Shaping a minibinder for a DUF4351 domain-containing protein

The target, a DUF4351 domain-containing protein from Paenibacillaceae, or possibly one domain of it: MELGQEEAFLQQDRADLLALLAIRFGTVPAGAADKIGEIGDLNRLQRLILAACNVPEWKLFEEELEEGEGSRRLVGERFNPIGNDL

The starting minibinder, 66 residues long: SLAFLTEEQRRKLREAVESAKAQRKEGESPEVARIRMRAILRKVAREQGFSSVEAERIAQEIVAMQ

This is the structural model for those sequences.
């Protein structure tokens, strides 16, 4: 049952990432925590865990979190302030 | 268990353990060190061709032996 094992590993990775961020940076913003909880890719979580271990400050981790979603840093927001006009 | 690993795969994973220890930061908690090591081992196992699930299983077993 590879699917059931994968879900367990995803939950573990999400928990580990949040614990790591809290240890290093303090309270994790709810928006970032929500984004982390939605990640379904073990490889992306592995890369984020390494970033969380190595970046010197929160802002740099936040940039890594956003880059996995297409390299634009709209900080967990889906607003499109201009695109709706056209 | 890890009996299915070739000698070359074991060597690369051992090197990954040493790399993770070298990357350990002064004063970091044992929990952070284990998480770092597991993430590095997963990356190395993926590079050897293991799936994401297999790589995680390998990494967890190796970290448990440390």
């Amino acid at each position: 049952m590879e699917l059931g094992q994968e879900e367990a590993f995803l939950q573990q990775d999400r928990a580990d990432l949040l614990a790591l961020l809290a240890i290093r940076f303090g309270t994790v913003p709810a928006g970032a925590a929500d984004k982390i909880g939605e990640i379904g890719d073990l490889n992306r979580l592995q890369r984020l865990i390494l970033a969380a271990c190595n970046v010197p400050e929160w802002k740099l981790f936040e940039e890594e979190l956003e880059e996995g979603e297409g390299s634009r840093r709209l900080v967990g927001e889906r607003f499109n302030p201009i695109g709706n006009d056209l | 268990s890890l009996a299915f690993l070739t000698e070359e795969q074991r060597r690369k994973l051992r090197e990954a353990v040493e790399s993770a220890k070298a990357q350990r930061k002064e004063g970091e908690s044992p929990e952070v060190a284990r998480i770092r090591m597991r993430a590095i081992l997963r990356k190395v196992a993926r590079e050897q061709g293991f799936s994401s699930v297999e790589a995680e299983r390998i990494a967890q077993e190796i970290v448990a032996m440390q």

The site is mostly helical. On the target, aromatic F9 and polar Q12 lie beside acidic D13 and D16, followed by hydrophobic L20 and I23. A second stretch of the target mixes nonpolar L42, I49, L50 and C53 with polar N43 and Q46. The binder meets these surfaces mainly with its helices 2 and 3.

All structures and binding effects here are computed rather than measured. Each mutant is made from, and compared with, the best design so far, called the working design.

Problem: Is S52V, in binder helix 3, a favourable edit for binding?

Solution: It is predicted to be neutral. Serine rests against target L42 and hydrogen bonds to target N43. Valine keeps the packing but has no hydroxyl for the bond, which appears dispensable. The starting sequence remains the working design.

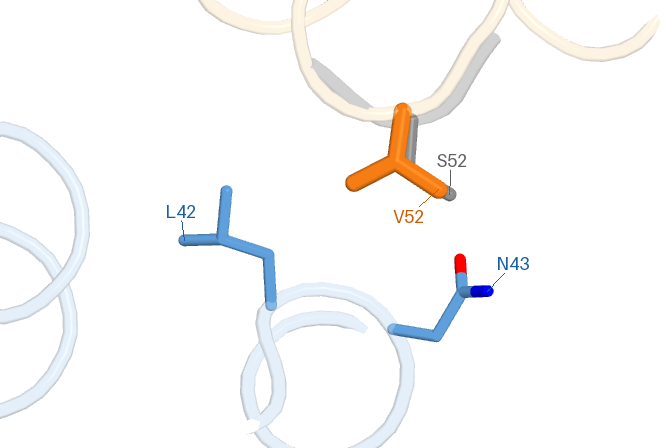
S52V near target L42 and N43, with the old binder laid onto the new pose, the old side chain gray, the new one orange and target residues blue. Here and below, any dashes link polar atoms that lie close in one sampled model; a bond that most other predictions lack is treated as absent in the text.

Problem: What is the net effect on binding of V53L, in binder helix 3?

Solution: No net effect is predicted. Valine lies against target E6 and F9, and the longer leucine also reaches target L42. The added hydrophobic contact brings no evident benefit, so valine stays.

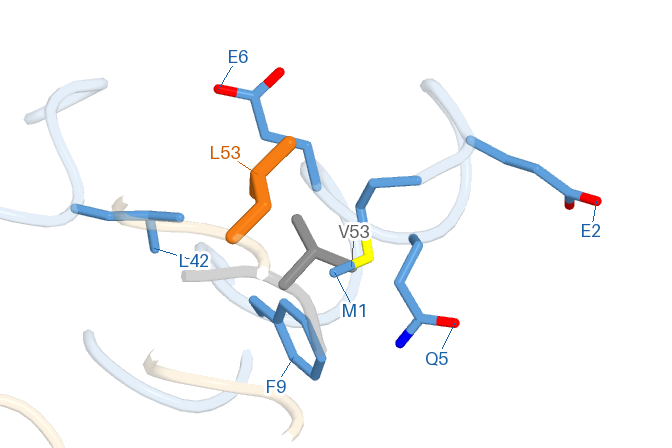
V53L with target residues including E6, F9 and L42.

Problem: Does the V32L mutant, edited in binder helix 2, bind more tightly than the working design?

Solution: No, predicted binding is essentially unchanged. Both side chains cover target L20 and I23, so either seems to suit this hydrophobic patch. A backbone hydrogen bond appears between binder K43 and target Q46, but the edit is not kept.

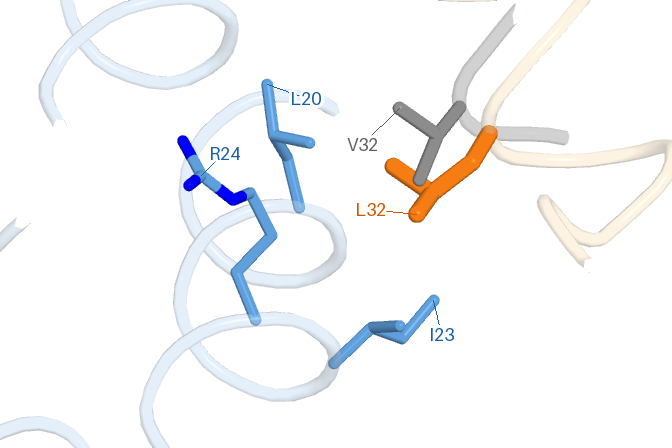
V32L beside target L20, I23 and R24.

Problem: What is the verdict on A39W, in binder helix 2: tighter, looser or the same?

Solution: Looser, by prediction. Alanine sits against target I49 and L50, whereas the tryptophan mutant cannot be placed reliably on the target. The large ring probably lacks room where a methyl group fits, and alanine stays.

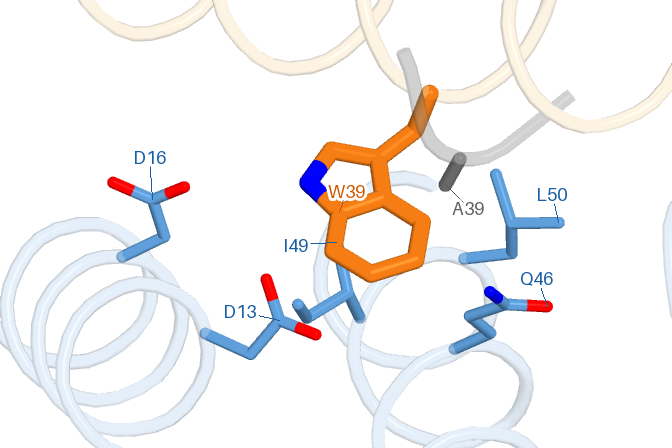
A39W with target residues including Q46, I49 and L50.

Problem: Might I40N, in binder helix 2, be expected to weaken binding?

Solution: No, similar binding is expected. Isoleucine and asparagine both only graze target L50, which may be why a polar side chain is tolerated. Neighbouring binder A39 gains a backbone hydrogen bond with target Q46. The working design is unchanged.

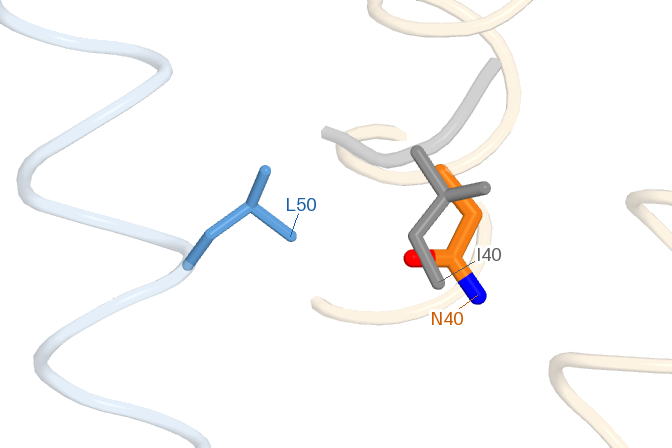
I40N beside target L50.

Problem: Would you call I35H, in binder helix 2, a favourable edit?

Solution: No, it is predicted to be unfavourable. Isoleucine leans on target D16, and with histidine there is no dependable pose from which to read new contacts. A flat, polar ring may be a poor substitute for a branched hydrocarbon here. Isoleucine is retained.

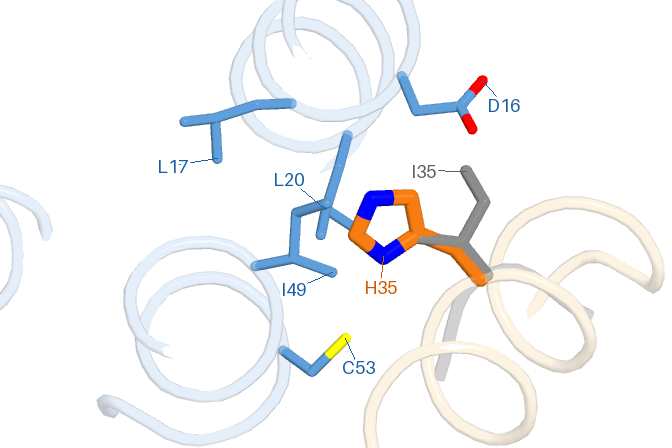
I35H laid onto the earlier design's pose, with target residues including D16, L20 and I49.

Problem: What is the net effect of making E56D and R57P together in binder helix 3?

Solution: Computed binding is about the same. Aspartate keeps glutamate's contact with target F9 while avoiding its close approach to the like-charged target D13. Proline gives up arginine's faint contact with target Q5 and F9. Among other changes, binder Q60 loses its hold on target F9 and Q12. Reduced repulsion might offset proline's tendency to disturb a helix, but the effects cannot be separated. Neither edit is kept.

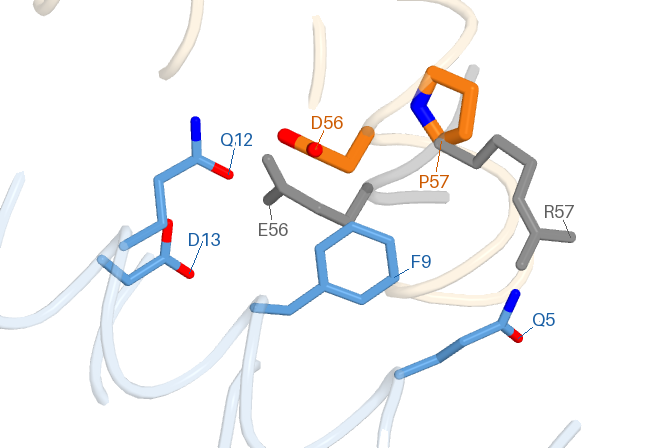
E56D and R57P with target Q5, F9, Q12 and D13.

Problem: Does the binder hold the target more tightly with R38K in helix 2 and V53R in helix 3?

Solution: No, modelled binding hardly changes. Lysine preserves the salt bridge to target D16, suggesting that either positive side chain serves. Arginine at binder position 53 keeps valine's contact with target F9 but loses target E6. Packing elsewhere is both gained and lost, and neither edit goes forward.

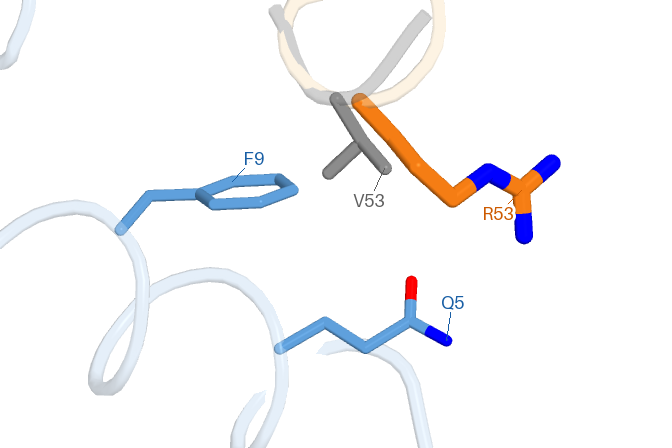
V53R near target Q5 and F9, with the old binder laid onto the new pose.

Problem: Is binding tighter, looser or the same with E56R in binder helix 3?

Solution: It is predicted to be far tighter. Glutamate puts a negative charge close to target D13. Arginine forms a salt bridge with that residue, hydrogen bonds to target Q12 and still lies against target F9. Turning repulsion into attraction probably explains the gain, which comes despite binder R42 and S52 losing some contacts. E56R enters the working design.

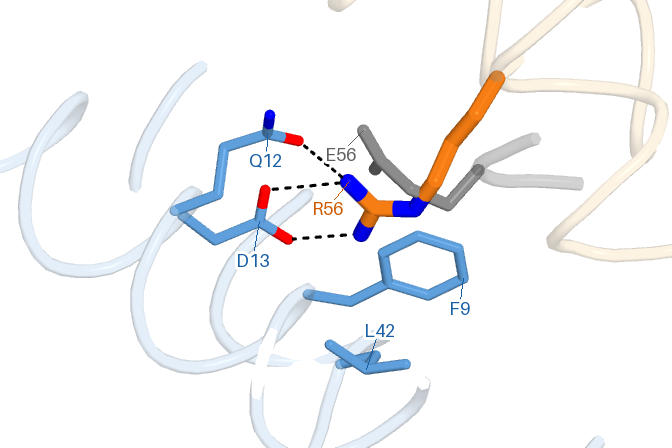
E56R with target F9, Q12, D13 and L42.

Problem: Might R56T, at the same binder position, be expected to give poorer binding?

Solution: Yes, poorer binding is expected. Threonine still touches target F9 but loses the hydrogen bond to target Q12 and the salt bridge to target D13. Since threonine is uncharged, this suggests that arginine contributes more than relief from repulsion. Arginine stays.

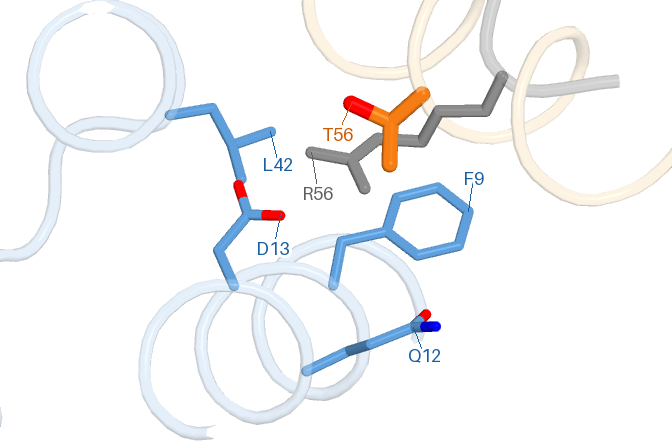
R56T with target F9, Q12, D13 and L42.

Problem: Are E31L and A39L, both in binder helix 2, a favourable pair?

Solution: No, they are predicted to be strongly unfavourable. Binder residue 31 trades target I23 for A19. Alanine at binder position 39 has a backbone hydrogen bond with target Q46 and touches target L50, while leucine meets target I49 instead. The pose shifts, and binder R36 leaves target C53. Crowding at position 39 would agree with A39W, though either edit could contribute. Both are dropped.

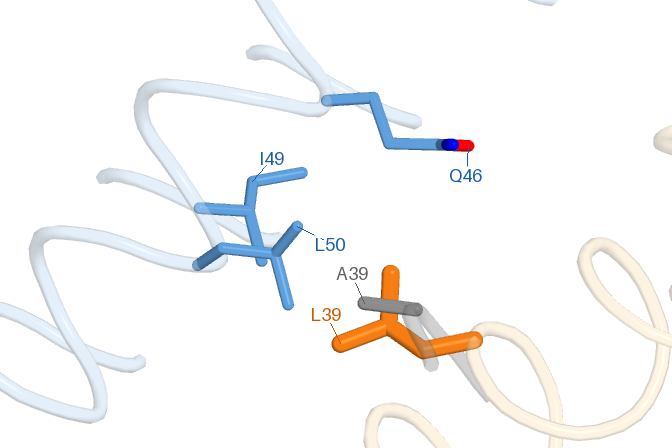
A39L with target Q46, I49 and L50.

Problem: What is the net effect of A39S with I40W, neighbours in binder helix 2?

Solution: A large net loss in predicted binding. Serine keeps alanine's contacts and adds a hydrogen bond to target Q46, while tryptophan, like isoleucine, only brushes target L50. These contacts do not explain the loss. Burying a hydroxyl or accommodating a bulky ring could be costly, but neither edit can be singled out, and neither is kept.

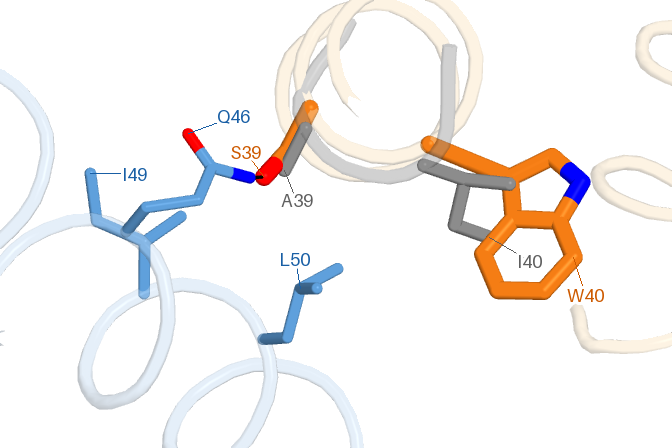
A39S and I40W with target Q46, I49 and L50.

Problem: Does a mutant with E31K and K43L in binder helix 2 bind more tightly than the working design?

Solution: Yes, tighter binding is predicted. At binder position 31, glutamate's packing against target I23 gives way to lysine's glancing contact with target A19 and I23. At binder position 43, lysine by now only skims target Q46 and L50, whereas leucine settles against I82 in a target loop. Binder R42 and S52 also regain contacts. The new hydrophobic pairing is a plausible contributor, but the credit belongs to the pair, and both edits join the working design.

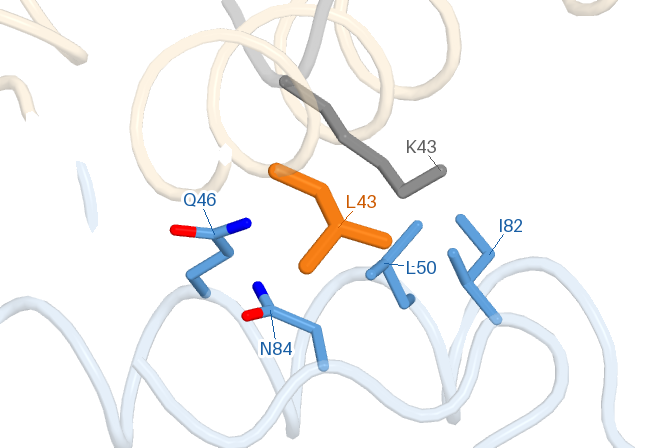
K43L with target Q46, L50, I82 and N84.

Problem: What is the verdict on V32P in binder helix 2 with V53E in helix 3: tighter, looser or the same?

Solution: Far looser, as computed. Proline keeps valine's contact with target I23 but loses target L20. Glutamate stays against target Q5 and F9 and hydrogen bonds to the former, but leaves target E6. The pose shifts, and binder S52 loses its contacts. Proline may distort the helix, and glutamate may suit the acidic surroundings poorly, though their shares are unknown. Both valines stay.

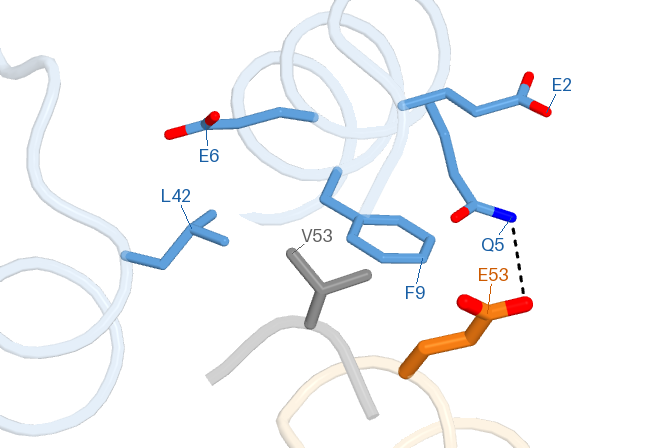
V53E with target E2, Q5, E6, F9 and L42.

Problem: Might R42A, in binder helix 2, be expected to give poorer binding?

Solution: No, far better binding is expected. Arginine makes a salt bridge with target D13, hydrogen bonds to the backbone of target L42 and touches target Q46. Alanine keeps only the last contact, but the pose shifts. Binder R38 now pairs with target D13, binder I35 reaches target I49, and binder A39 rests against target Q46 in place of a backbone hydrogen bond. Binder V32 and R46 give up some contact. The small side chain seems to let the helix seat better while another arginine takes over the charge pairing. R42A is carried forward.

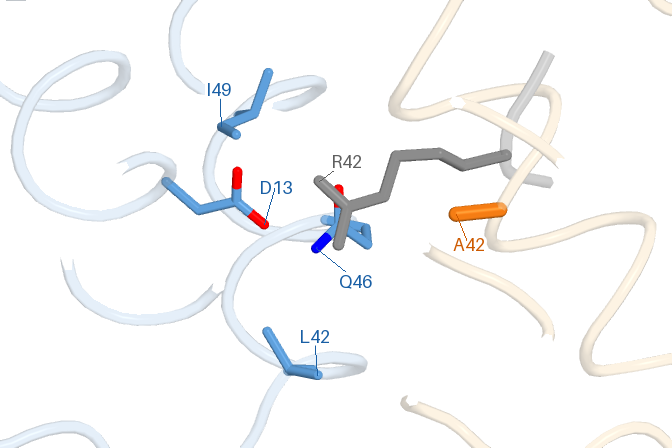
R42A with target D13, L42, Q46 and I49.

Problem: Could you say whether K31R, in binder helix 2, is favourable?

Solution: The prediction is neutral. In the current pose lysine scarcely reaches target D16, and arginine forms a salt bridge with it. The bridge may add little because binder R38 already pairs with that aspartate. Lysine stays.

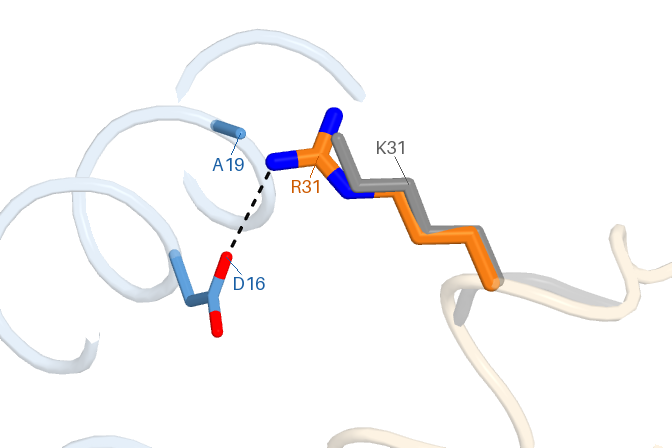
K31R beside target D16 and A19.

Problem: What is the net effect on binding of A42E, in binder helix 2?

Solution: A large net loss is predicted. Glutamate keeps alanine's contact with target Q46 and adds a hydrogen bond to it, but brings negative charge near target D13. Despite new contacts farther away, binder I35 loses target I49, and binder A39 loses target Q46 and I49. Repulsion probably matters, and because arginine also fares much worse than alanine, size probably does too. Alanine is retained.

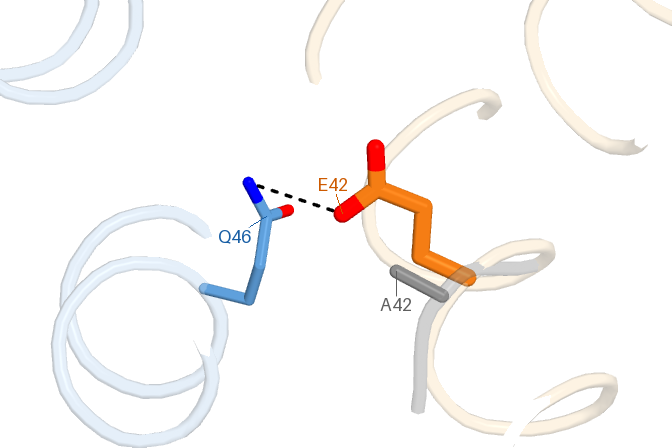
A42E beside target Q46.

Problem: Does the R56E mutant, edited in binder helix 3, bind more tightly than the working design?

Solution: No, predicted binding is weaker. Glutamate touches target F9 and L42 and hydrogen bonds to target Q46. However, arginine's hydrogen bond to target Q12 is gone, and like charges replace its salt bridge with target D13. The preference for a positive side chain appears to survive the shift in pose, and arginine stays.

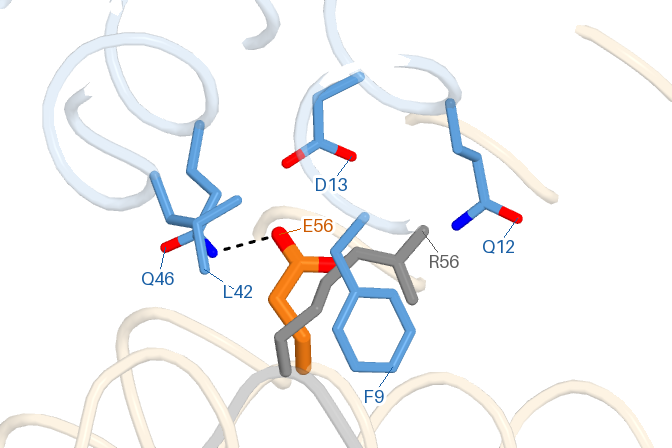
R56E with target F9, Q12, D13, L42 and Q46.

The best design overall carries E31K, R42A, K43L and E56R. It is predicted to bind far better than the start, and its interface is modelled with confidence.

Its sequence: SLAFLTEEQRRKLREAVESAKAQRKEGESPKVARIRMRAILALVAREQGFSSVEARRIAQEIVAMQ

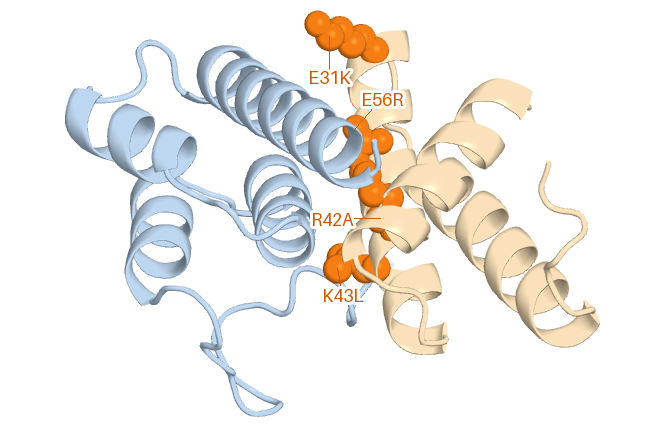
The whole final complex, with the target pale blue, the binder pale orange and the side chains that differ from the start as orange spheres.

The predictions favour positive side chains facing the target's acidic D13 and D16. Binder R38 pairs with both, and lysine appears tolerated there in an earlier pose. Binder R56 pairs with target D13, hydrogen bonds to target Q12 and lies against target F9, which binder V53 and R57 also help to cover.

Along binder helix 2, they favour small side chains flanked by larger aliphatic ones. Binder A39 fits against target Q46, I49 and L50, and binder A42 against target Q46. On one side, binder V32 covers target L20 and binder I35 meets target D16 and I49. On the other, binder L43 touches target Q46, R47, L50 and I82, although it is tested only together with E31K. Binder Q23, R36 and I40 complete the interface at target L86, C53 and L50, respectively.

The predictions argue against glutamate at binder positions 42 and 56, bulk at 39 and 42, and histidine at 35. They also disfavour A39S with I40W and V32P with V53E, as pairs. An extra hydrogen bond or salt bridge need not improve predicted binding, and this target appears to reward one most when it also leaves helix 2 room to pack.